The chemical problem at this site is how to grip a surface that mixes aromatic rings and prolines with polar side chains and exposed backbone. A binder has to cover the nonpolar parts while making up for any hydrogen bonds to water that it displaces. The target is a MIB/HERC2 domain-containing protein from Euteleostomi, possibly just one domain of it, and the binder is a 64-residue helical miniprotein.

Target sequence: MDPDPQAGVQVGMRVVRGVDWKWGQQDGGEGGVGTVVELGRHGSPSTPDRTVVVQWDQGTRTNYRAGYQGAHDLLRPPPQHHLRLL

Starting binder: MSKAKLARMKRIQRKISKKNPELGRQFLKPIAEIESGKAEELADFLLAKLRNMHKQLFGVDDDQ

Here is the predicted structure of the unmutated complex.
């Protein structure tokens, strides 16, 4: 069975801007944190496959690429990991 | 890139800007990049992003 296309992304996941970010200050600036609140799905006109909707702590809520056309707007560490310097 | 798709992007951006100017302003650069011939592969995604923001602000999708 192929992995679920969204296996590396789930609702509730905390994210920051990623390597392909080009959306200015939608996250409140570098270092801003948001929460994945919706997963993209086939047939959604506003949130296609391999995209997600993020609710940023600063207030903005819209979609981002989570592999859409190979682009990653968000940093998606392994599930439930914090990427912190020790 | 379709002129109709670009016109729709600009129309939604203007609707967003009337409701929340700060949020609408955040789309100006991405739209300008697509209009100038850069990042044209992102046109469908950007349209979807604008529709998502429209849904956040107006409670319904811009599916016109």
């Amino acid at each position: 069975m192929d992995p679920d296309p969204q296996a590396g992304v789930q609702v509730g996941m905390r994210v920051v801007r990623g390597v392909d970010w080009k959306w200015g200050q939608q996250d409140g600036g570098e270092g801003g944190v948001g929460t994945v609140v919706e997963l993209g799905r086939h047939g959604s006109p506003s949130t296609p496959d391999r995209t997600v909707v993020v609710q940023w702590d600063q207030g903005t809520r819209t979609n981002y690429r989570a592999g859409y056309q190979g682009a990653h707007d968000l940093l998606r560490p392994p599930p439930q990991h914090h990427l912190r310097l020790l | 890139m379709s002129k109709a798709k670009l016109a729709r992007m600009k129309r939604i951006q203007r609707k967003i800007s009337k409701k929340n100017p700060e949020l609408g302003r955040q789309f100006l650069k991405p739209i300008a990049e697509i209009e100038s011939g850069k990042a044209e592969e992102l046109a469908d995604f950007l349209l979807a992003k604008l529709r998502n923001m429209h849904k956040q602000l107006f409670g319904v999708d811009d599916d016109q």

All structures and outcomes here are computed, and none has been confirmed by experiment.

At the start, the binder's third helix lays F45, K49, N52, M53 and Q56 along the target's strands, while L42 and A48 meet its loops. From the binder's second helix, Q26, P30 and E33 reach the target's Q26, W23 and K22, respectively. Each round changes the current lead, meaning the best binder so far, and is compared with it.

## Round 1: positions 45 and 49

Changing F to Y at position 45 and K to D at position 49 is predicted to make the binder far less potent. In the lead, F45 nestles among the target's W23, T51, N63, Y64 and R65. Binder K49 lies against target W23, T62 and N63, hydrogen bonding to the target's Q26 side chain and N63 backbone. The variant cannot be placed reliably, and the added hydroxyl, the reversed charge or both could be responsible.

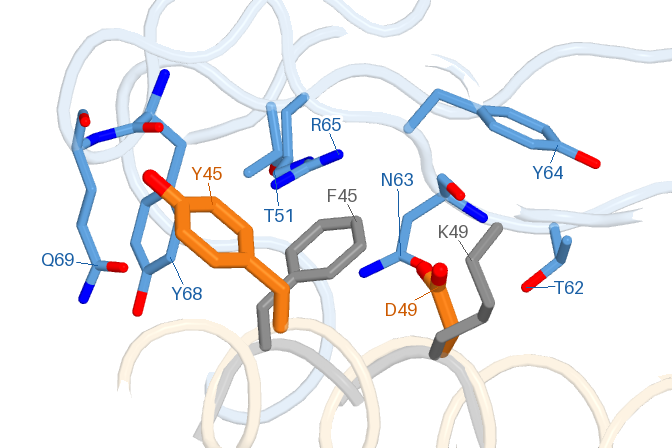
F to Y at position 45 and K to D at position 49, overlaid on the lead's pose, with old side chains gray, new ones orange and target residues, including T62, N63 and Y64, blue. Throughout, dashed lines are the polar contacts of just the one model drawn; the discussion ignores those that don't recur across predictions.

## Round 2: positions 45 and 49

With F to N at position 45 and K to I at position 49, the modelled complex is much looser than the current lead's. No dependable binding mode emerges. Asparagine lacks the ring's broad nonpolar face and isoleucine has no side-chain amine, but this pair cannot separate those losses.

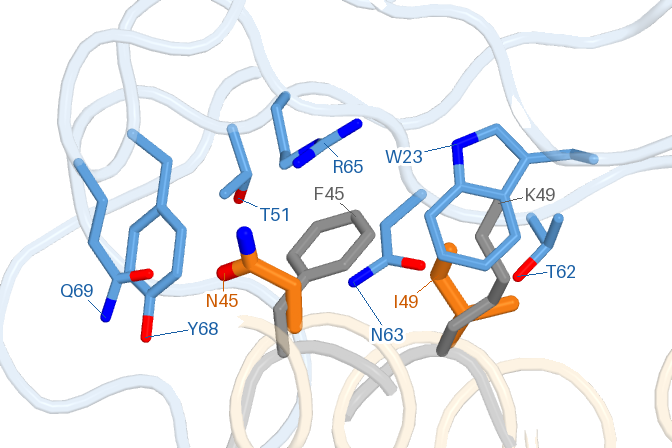
F to N at position 45 and K to I at position 49, overlaid on the lead's pose near target W23, T51 and N63.

## Round 3: position 49

According to the structural model, K to F at position 49 sharply decreases binding. With binder F45 intact, replacing the lysine is enough to leave the docking uncertain. A phenyl ring could in principle cover target W23, so I suspect the site also needs lysine's hydrogen bonds or its slim, flexible shape.

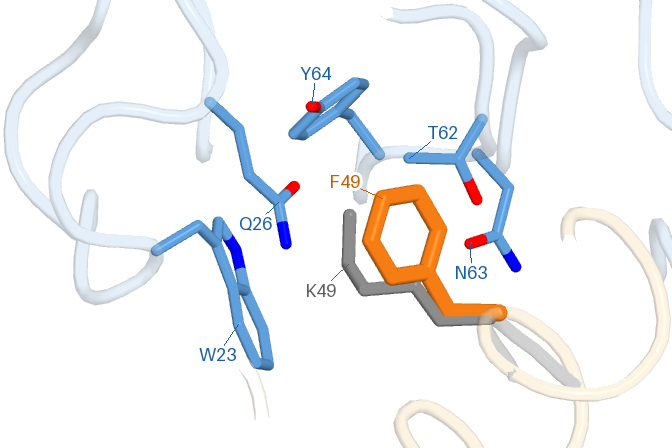
K to F at position 49, overlaid on the lead's pose near target W23, Q26 and N63.

## Round 4: position 44

Changing D to E at position 44 is expected to leave the binder about equally potent. The aspartate, on the third helix, has no consistent target partner, and the longer glutamate only grazes target P45. Keeping the same charge at the rim plausibly alters little. The starting design remains the lead.

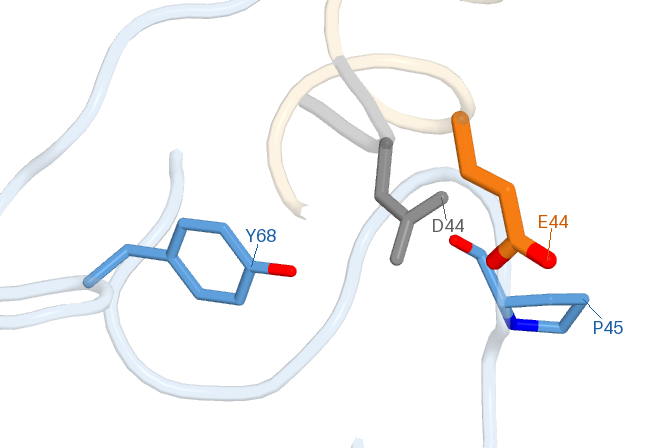
D to E at position 44, with target P45 and Y68.

## Round 5: position 53

With M to D at position 53, the complex is predicted to hold more tightly than the current lead's. Methionine rests on target T60, whereas aspartate hydrogen bonds to target T62. Nearby, binder K49 trades its packing and backbone hydrogen bond with that threonine for a side-chain bond, and binder N52 settles against target N63. Binder P30 loses touch with target W23.

A short acceptor may suit these threonine hydroxyls better than a long nonpolar chain does. D53 is carried forward.

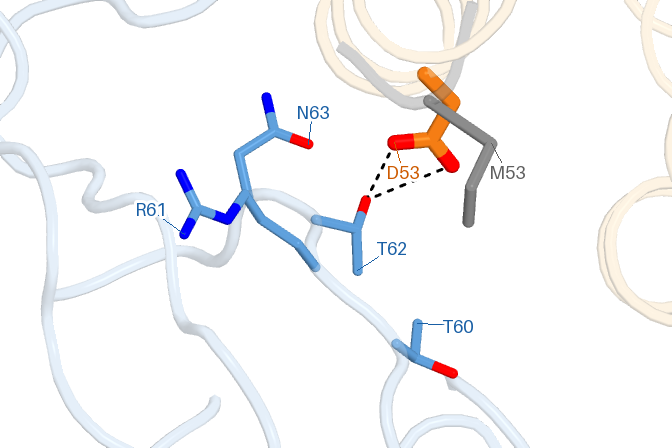
M to D at position 53, with target T60, T62 and N63.

## Round 6: positions 49 and 56

In the model, K to L at position 49 plus Q to M at position 56 greatly reduces binding. The lead's K49 hydrogen bonds to target Q26, T62 and N63, and its Q56 leans on target R61. The variant has no trustworthy placement. Losing the amine is a likely cause, given round 3, although the methionine may contribute.

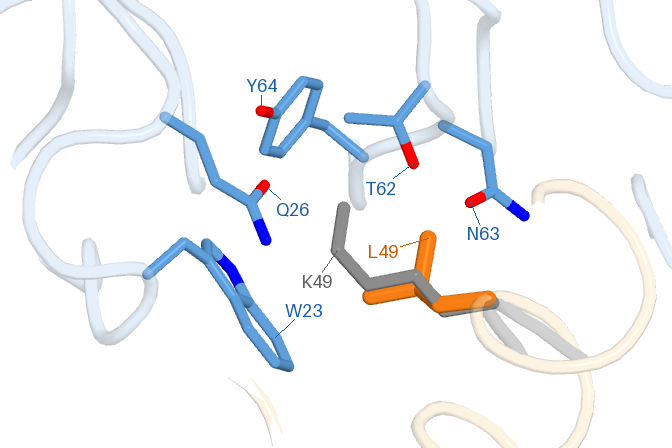
K to L at position 49, overlaid on the lead's pose near target W23, Q26 and T62.

## Round 7: position 45

Changing F to Q at position 45 is predicted to render the binder far less potent. In the current lead, the ring touches target W23, T51, N63, Y64, R65 and Y68, while with glutamine the model finds no convincing arrangement. This single change shows that F45 matters in its own right, probably because a flexible amide fills an aromatic-lined hollow poorly.

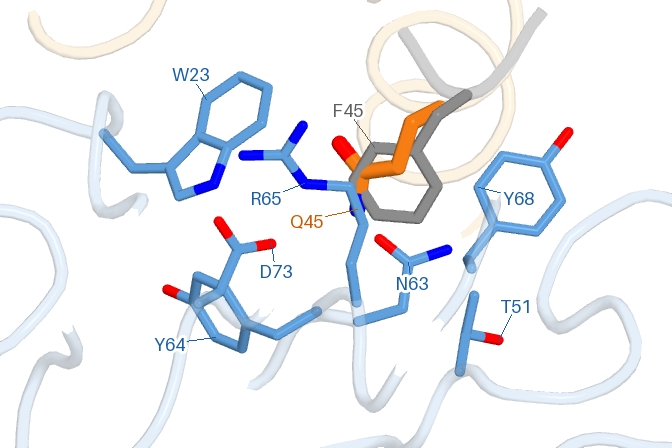
F to Q at position 45, with target W23, Y64, R65 and Y68.

## Round 8: positions 49 and 51

With K to I at position 49 and R to A at position 51, the computed complex is much weaker than the lead's. Besides the lysine's polar tip, this removes a third-helix arginine that rests against target P45. The resulting geometry is unreliable, and since replacing K49 can be so costly alone, we learn little about R51.

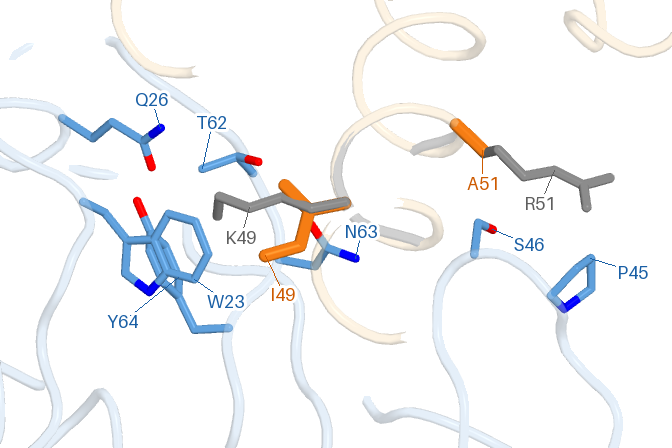
K to I at position 49 and R to A at position 51, overlaid on the lead's pose near target W23, Q26 and P45.

## Round 9: positions 45 and 49

According to the model, F to I at position 45 with K to Q at position 49 decreases binding severely. Both original residues lie against target W23 and N63, and without them the binder has no well-defined seat. Isoleucine stays hydrophobic and glutamine can still donate hydrogen bonds, so those general properties appear insufficient, at least in combination.

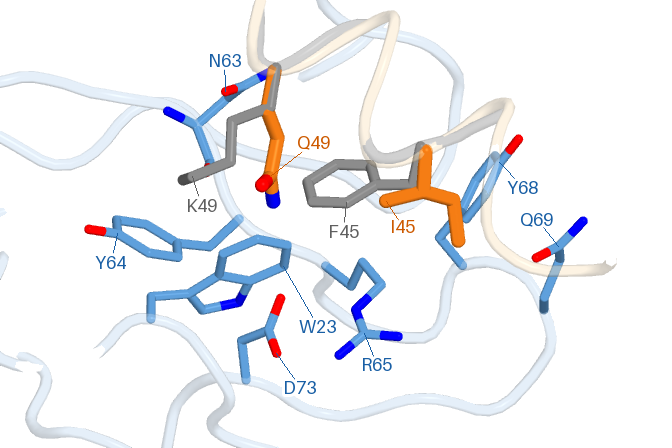
F to I at position 45 and K to Q at position 49, overlaid on the lead's pose near target W23, N63 and Y64.

## Round 10: positions 26 and 48

Changing Q to D at position 26 and A to Y at position 48 is expected to make the binder far more potent. Binder Q26 meets only the target's Q26. The aspartate fits against target W23, G24 and Q26 and hydrogen bonds to the backbone of target Q25 and Q26, a natural job for a carboxylate facing loop NH groups.

On the third helix, alanine reaches only target S46, while tyrosine spreads across target P45, S46, P48 and Y68. Prolines and aromatic rings generally make good partners. Elsewhere, binder L23, P30 and K49 gain contact with target Q26, W23 and Y64, respectively, though K49 and D53 give up their hydrogen bonds to target T62.

Either change could explain the gain, and both go into the new lead.

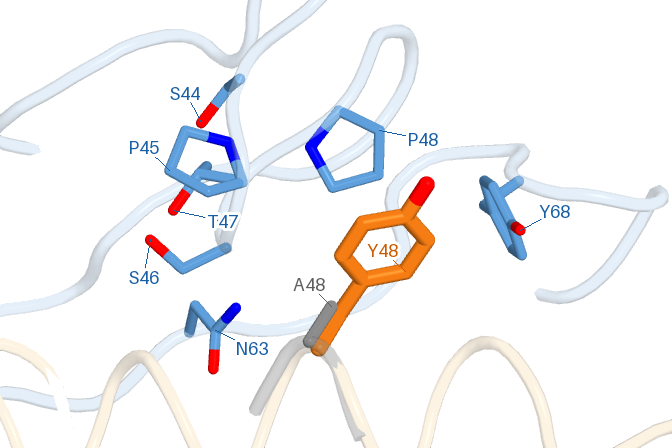
A to Y at position 48, with target P45, S46, P48 and Y68.

## Round 11: position 51

With R to V at position 51, the predicted complex is far less tight than the current lead's. The arginine now both covers target P45 and hydrogen bonds to its backbone, whereas valine only contacts target S46. Binder D26 also loses its bond to the target's Q26 backbone, and binder K49 leaves target Y64. Valine presumably lacks the reach and the donor groups to secure the proline-bearing loop.

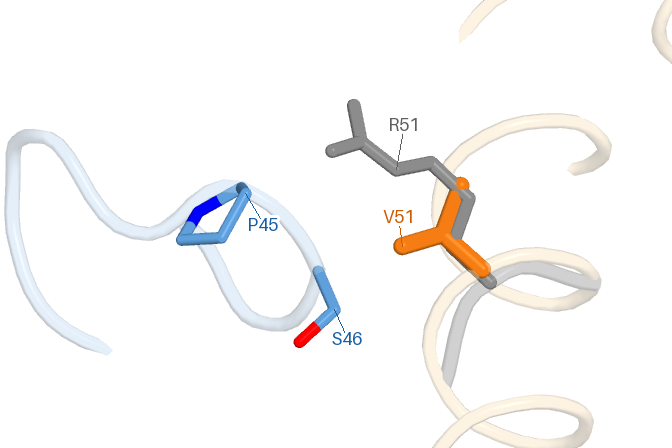
R to V at position 51, with target P45 and S46.

## Round 12: position 49

In the model, K to I at position 49 strongly decreases binding. The lead's lysine lies along target W23, N63 and Y64 and bonds to target Q26 and the N63 backbone. Isoleucine's branched side chain cannot make those bonds, which may be why no credible complex appears even with binder D26 and Y48 present.

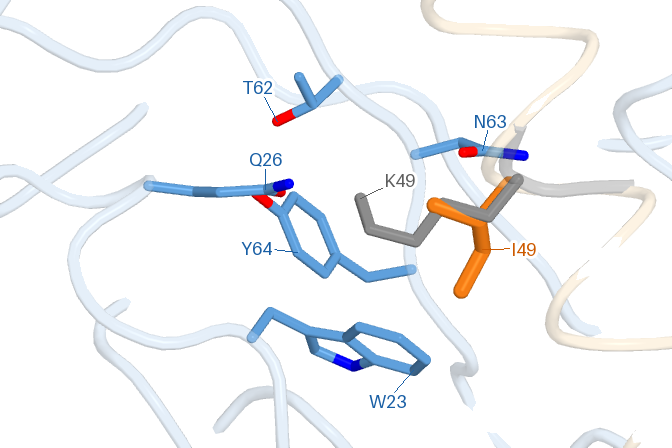
K to I at position 49, overlaid on the lead's pose near target W23, Q26 and N63.

## Round 13: positions 41 and 51

Changing E to R at position 41 and R to M at position 51 is predicted to leave the binder much less potent. Position 41, on the third helix, goes from brushing target Q69 to bonding with its backbone. Methionine, however, loses the bond to target P45 and keeps only a glancing contact.

A salt bridge from binder E33 to target K22 and renewed hydrogen bonds to target T62 do not rescue the variant. Round 11 makes the loss of R51 the likelier cause.

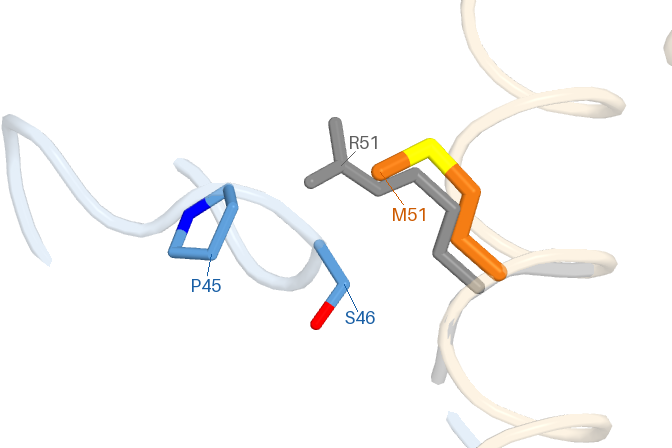
R to M at position 51, with target P45 and S46.

## Round 14: positions 56 and 60

With Q to K at position 56 and V to E at position 60, the modelled complex is weaker than the lead's. Lysine keeps glutamine's contact with target R61 and adds a bond to its backbone. Binder position 60, in a loop, has no lasting target contact either way. The contacts do not explain the decline, though placing lysine beside arginine might carry an electrostatic cost.

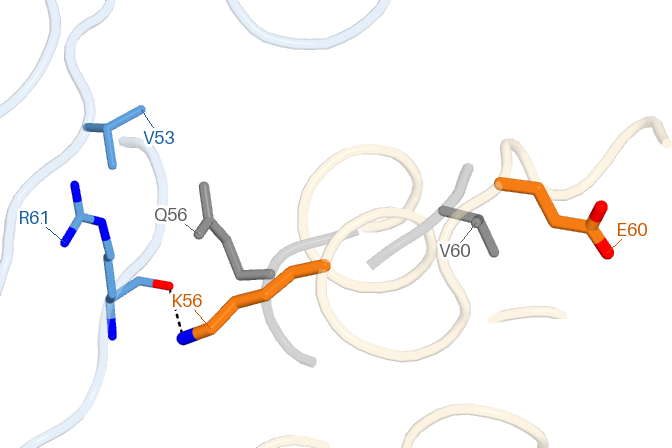
Q to K at position 56 and V to E at position 60, with target V53 and R61.

## Round 15: position 45

According to the model, F to A at position 45 cuts binding drastically. A methyl group cannot span the space that the ring occupies among target W23, Y64, R65 and Y68, and the binder's placement becomes uncertain. Together with round 7, this suggests that the hollow needs a large nonpolar occupant.

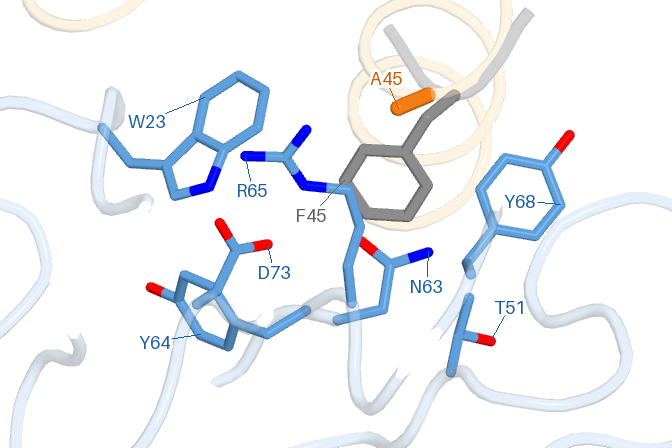
F to A at position 45, with target W23, T51, Y64 and Y68.

## Round 16: positions 41 and 48

Changing E to L at position 41 and Y to Q at position 48 is expected to render the binder far less potent. Leucine skims target Q69 just as glutamate does. Glutamine only brushes the target's P45, S46, P48 and Y68, which tyrosine covers, and binder R51 stops resting on P45. New polar contacts elsewhere do not compensate. I would suspect the missing ring, although the leucine is not tested separately.

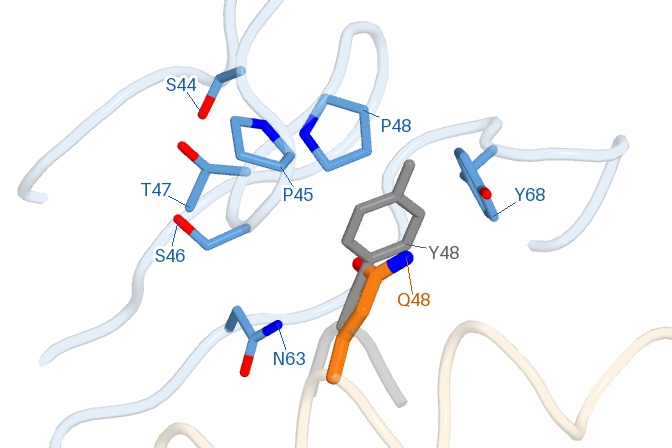
Y to Q at position 48, with target P45, S46, P48 and Y68.

## Round 17: position 30

With P to L at position 30, the complex is predicted to hold less tightly than the current lead's. Both residues touch target W23, but with leucine, binder D26 loses its packing against target W23 and G24, and binder L23 parts from target Q26. The bulkier side chain may nudge the second helix out of its close fit with this loop.

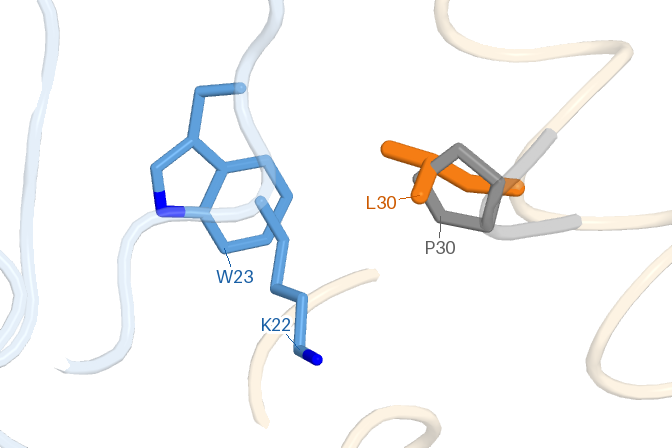
P to L at position 30, with target K22 and W23.

## Round 18: positions 49 and 51

In the model, K to L at position 49 with R to M at position 51 greatly decreases binding. The replacements keep some nonpolar bulk but lack the charged tips that bond to target Q26 and the backbone of target N63 and P45. No reliable pose results, consistent with the earlier substitutions at both positions.

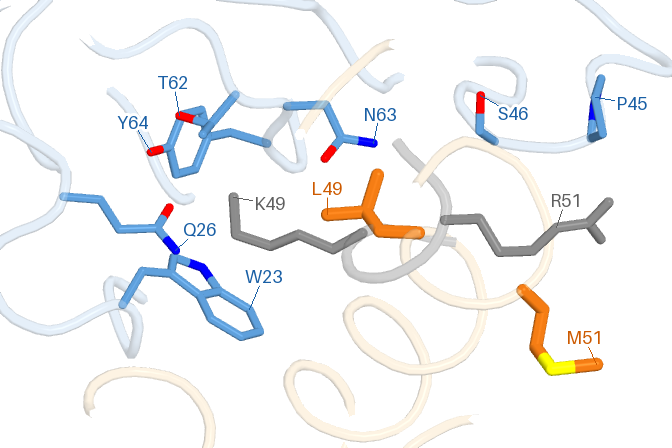
K to L at position 49 and R to M at position 51, overlaid on the lead's pose near target Q26, P45 and N63.

## The resulting design

The best design overall is the round 10 lead, which is predicted to bind far better than the start. It carries Q to D at position 26, A to Y at position 48 and M to D at position 53.

Final binder: MSKAKLARMKRIQRKISKKNPELGRDFLKPIAEIESGKAEELADFLLYKLRNDHKQLFGVDDDQ

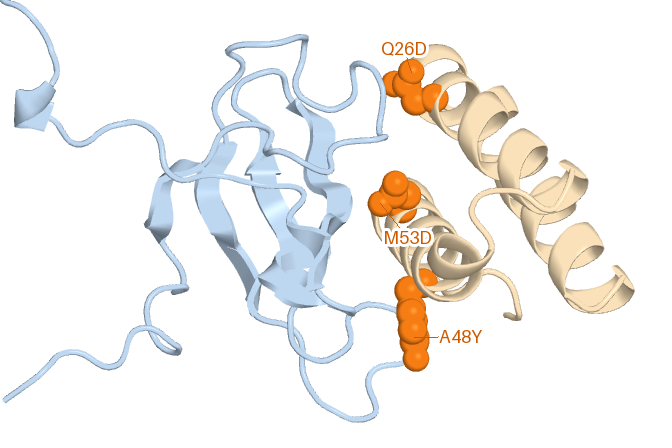
The whole final complex, with the target pale blue, the binder pale orange and side chains that differ from the start as orange spheres.

The predictions favor a third helix that combines aromatic rings with long, positively charged hydrogen bond donors. Binder F45 fills the hollow beside target W23, Y64 and Y68, while binder K49 runs past W23 to reach target Q26 and the N63 backbone. Binder R51 holds the backbone of target P45. Single changes support each of these residues.

They also favor tyrosine at binder position 48, across the target's P45 to P48 loop, and aspartate at position 26, facing the backbone of target Q25 and Q26, though that evidence comes from paired changes. Compact proline is preferred to leucine at position 30. Aspartate is preferred to methionine at position 53, even though its hydrogen bond to target T62 gives way to simple contact in the final design.

For predicted affinity, avoid smaller or polar residues at binder position 45, nonpolar replacements at 49 or 51, and probably the loss of the ring at 48. Extra hydrogen bonds at the rim, from positions 41 or 56, bring no net benefit in the combinations tried, so give priority to the central rings and the donors beside them.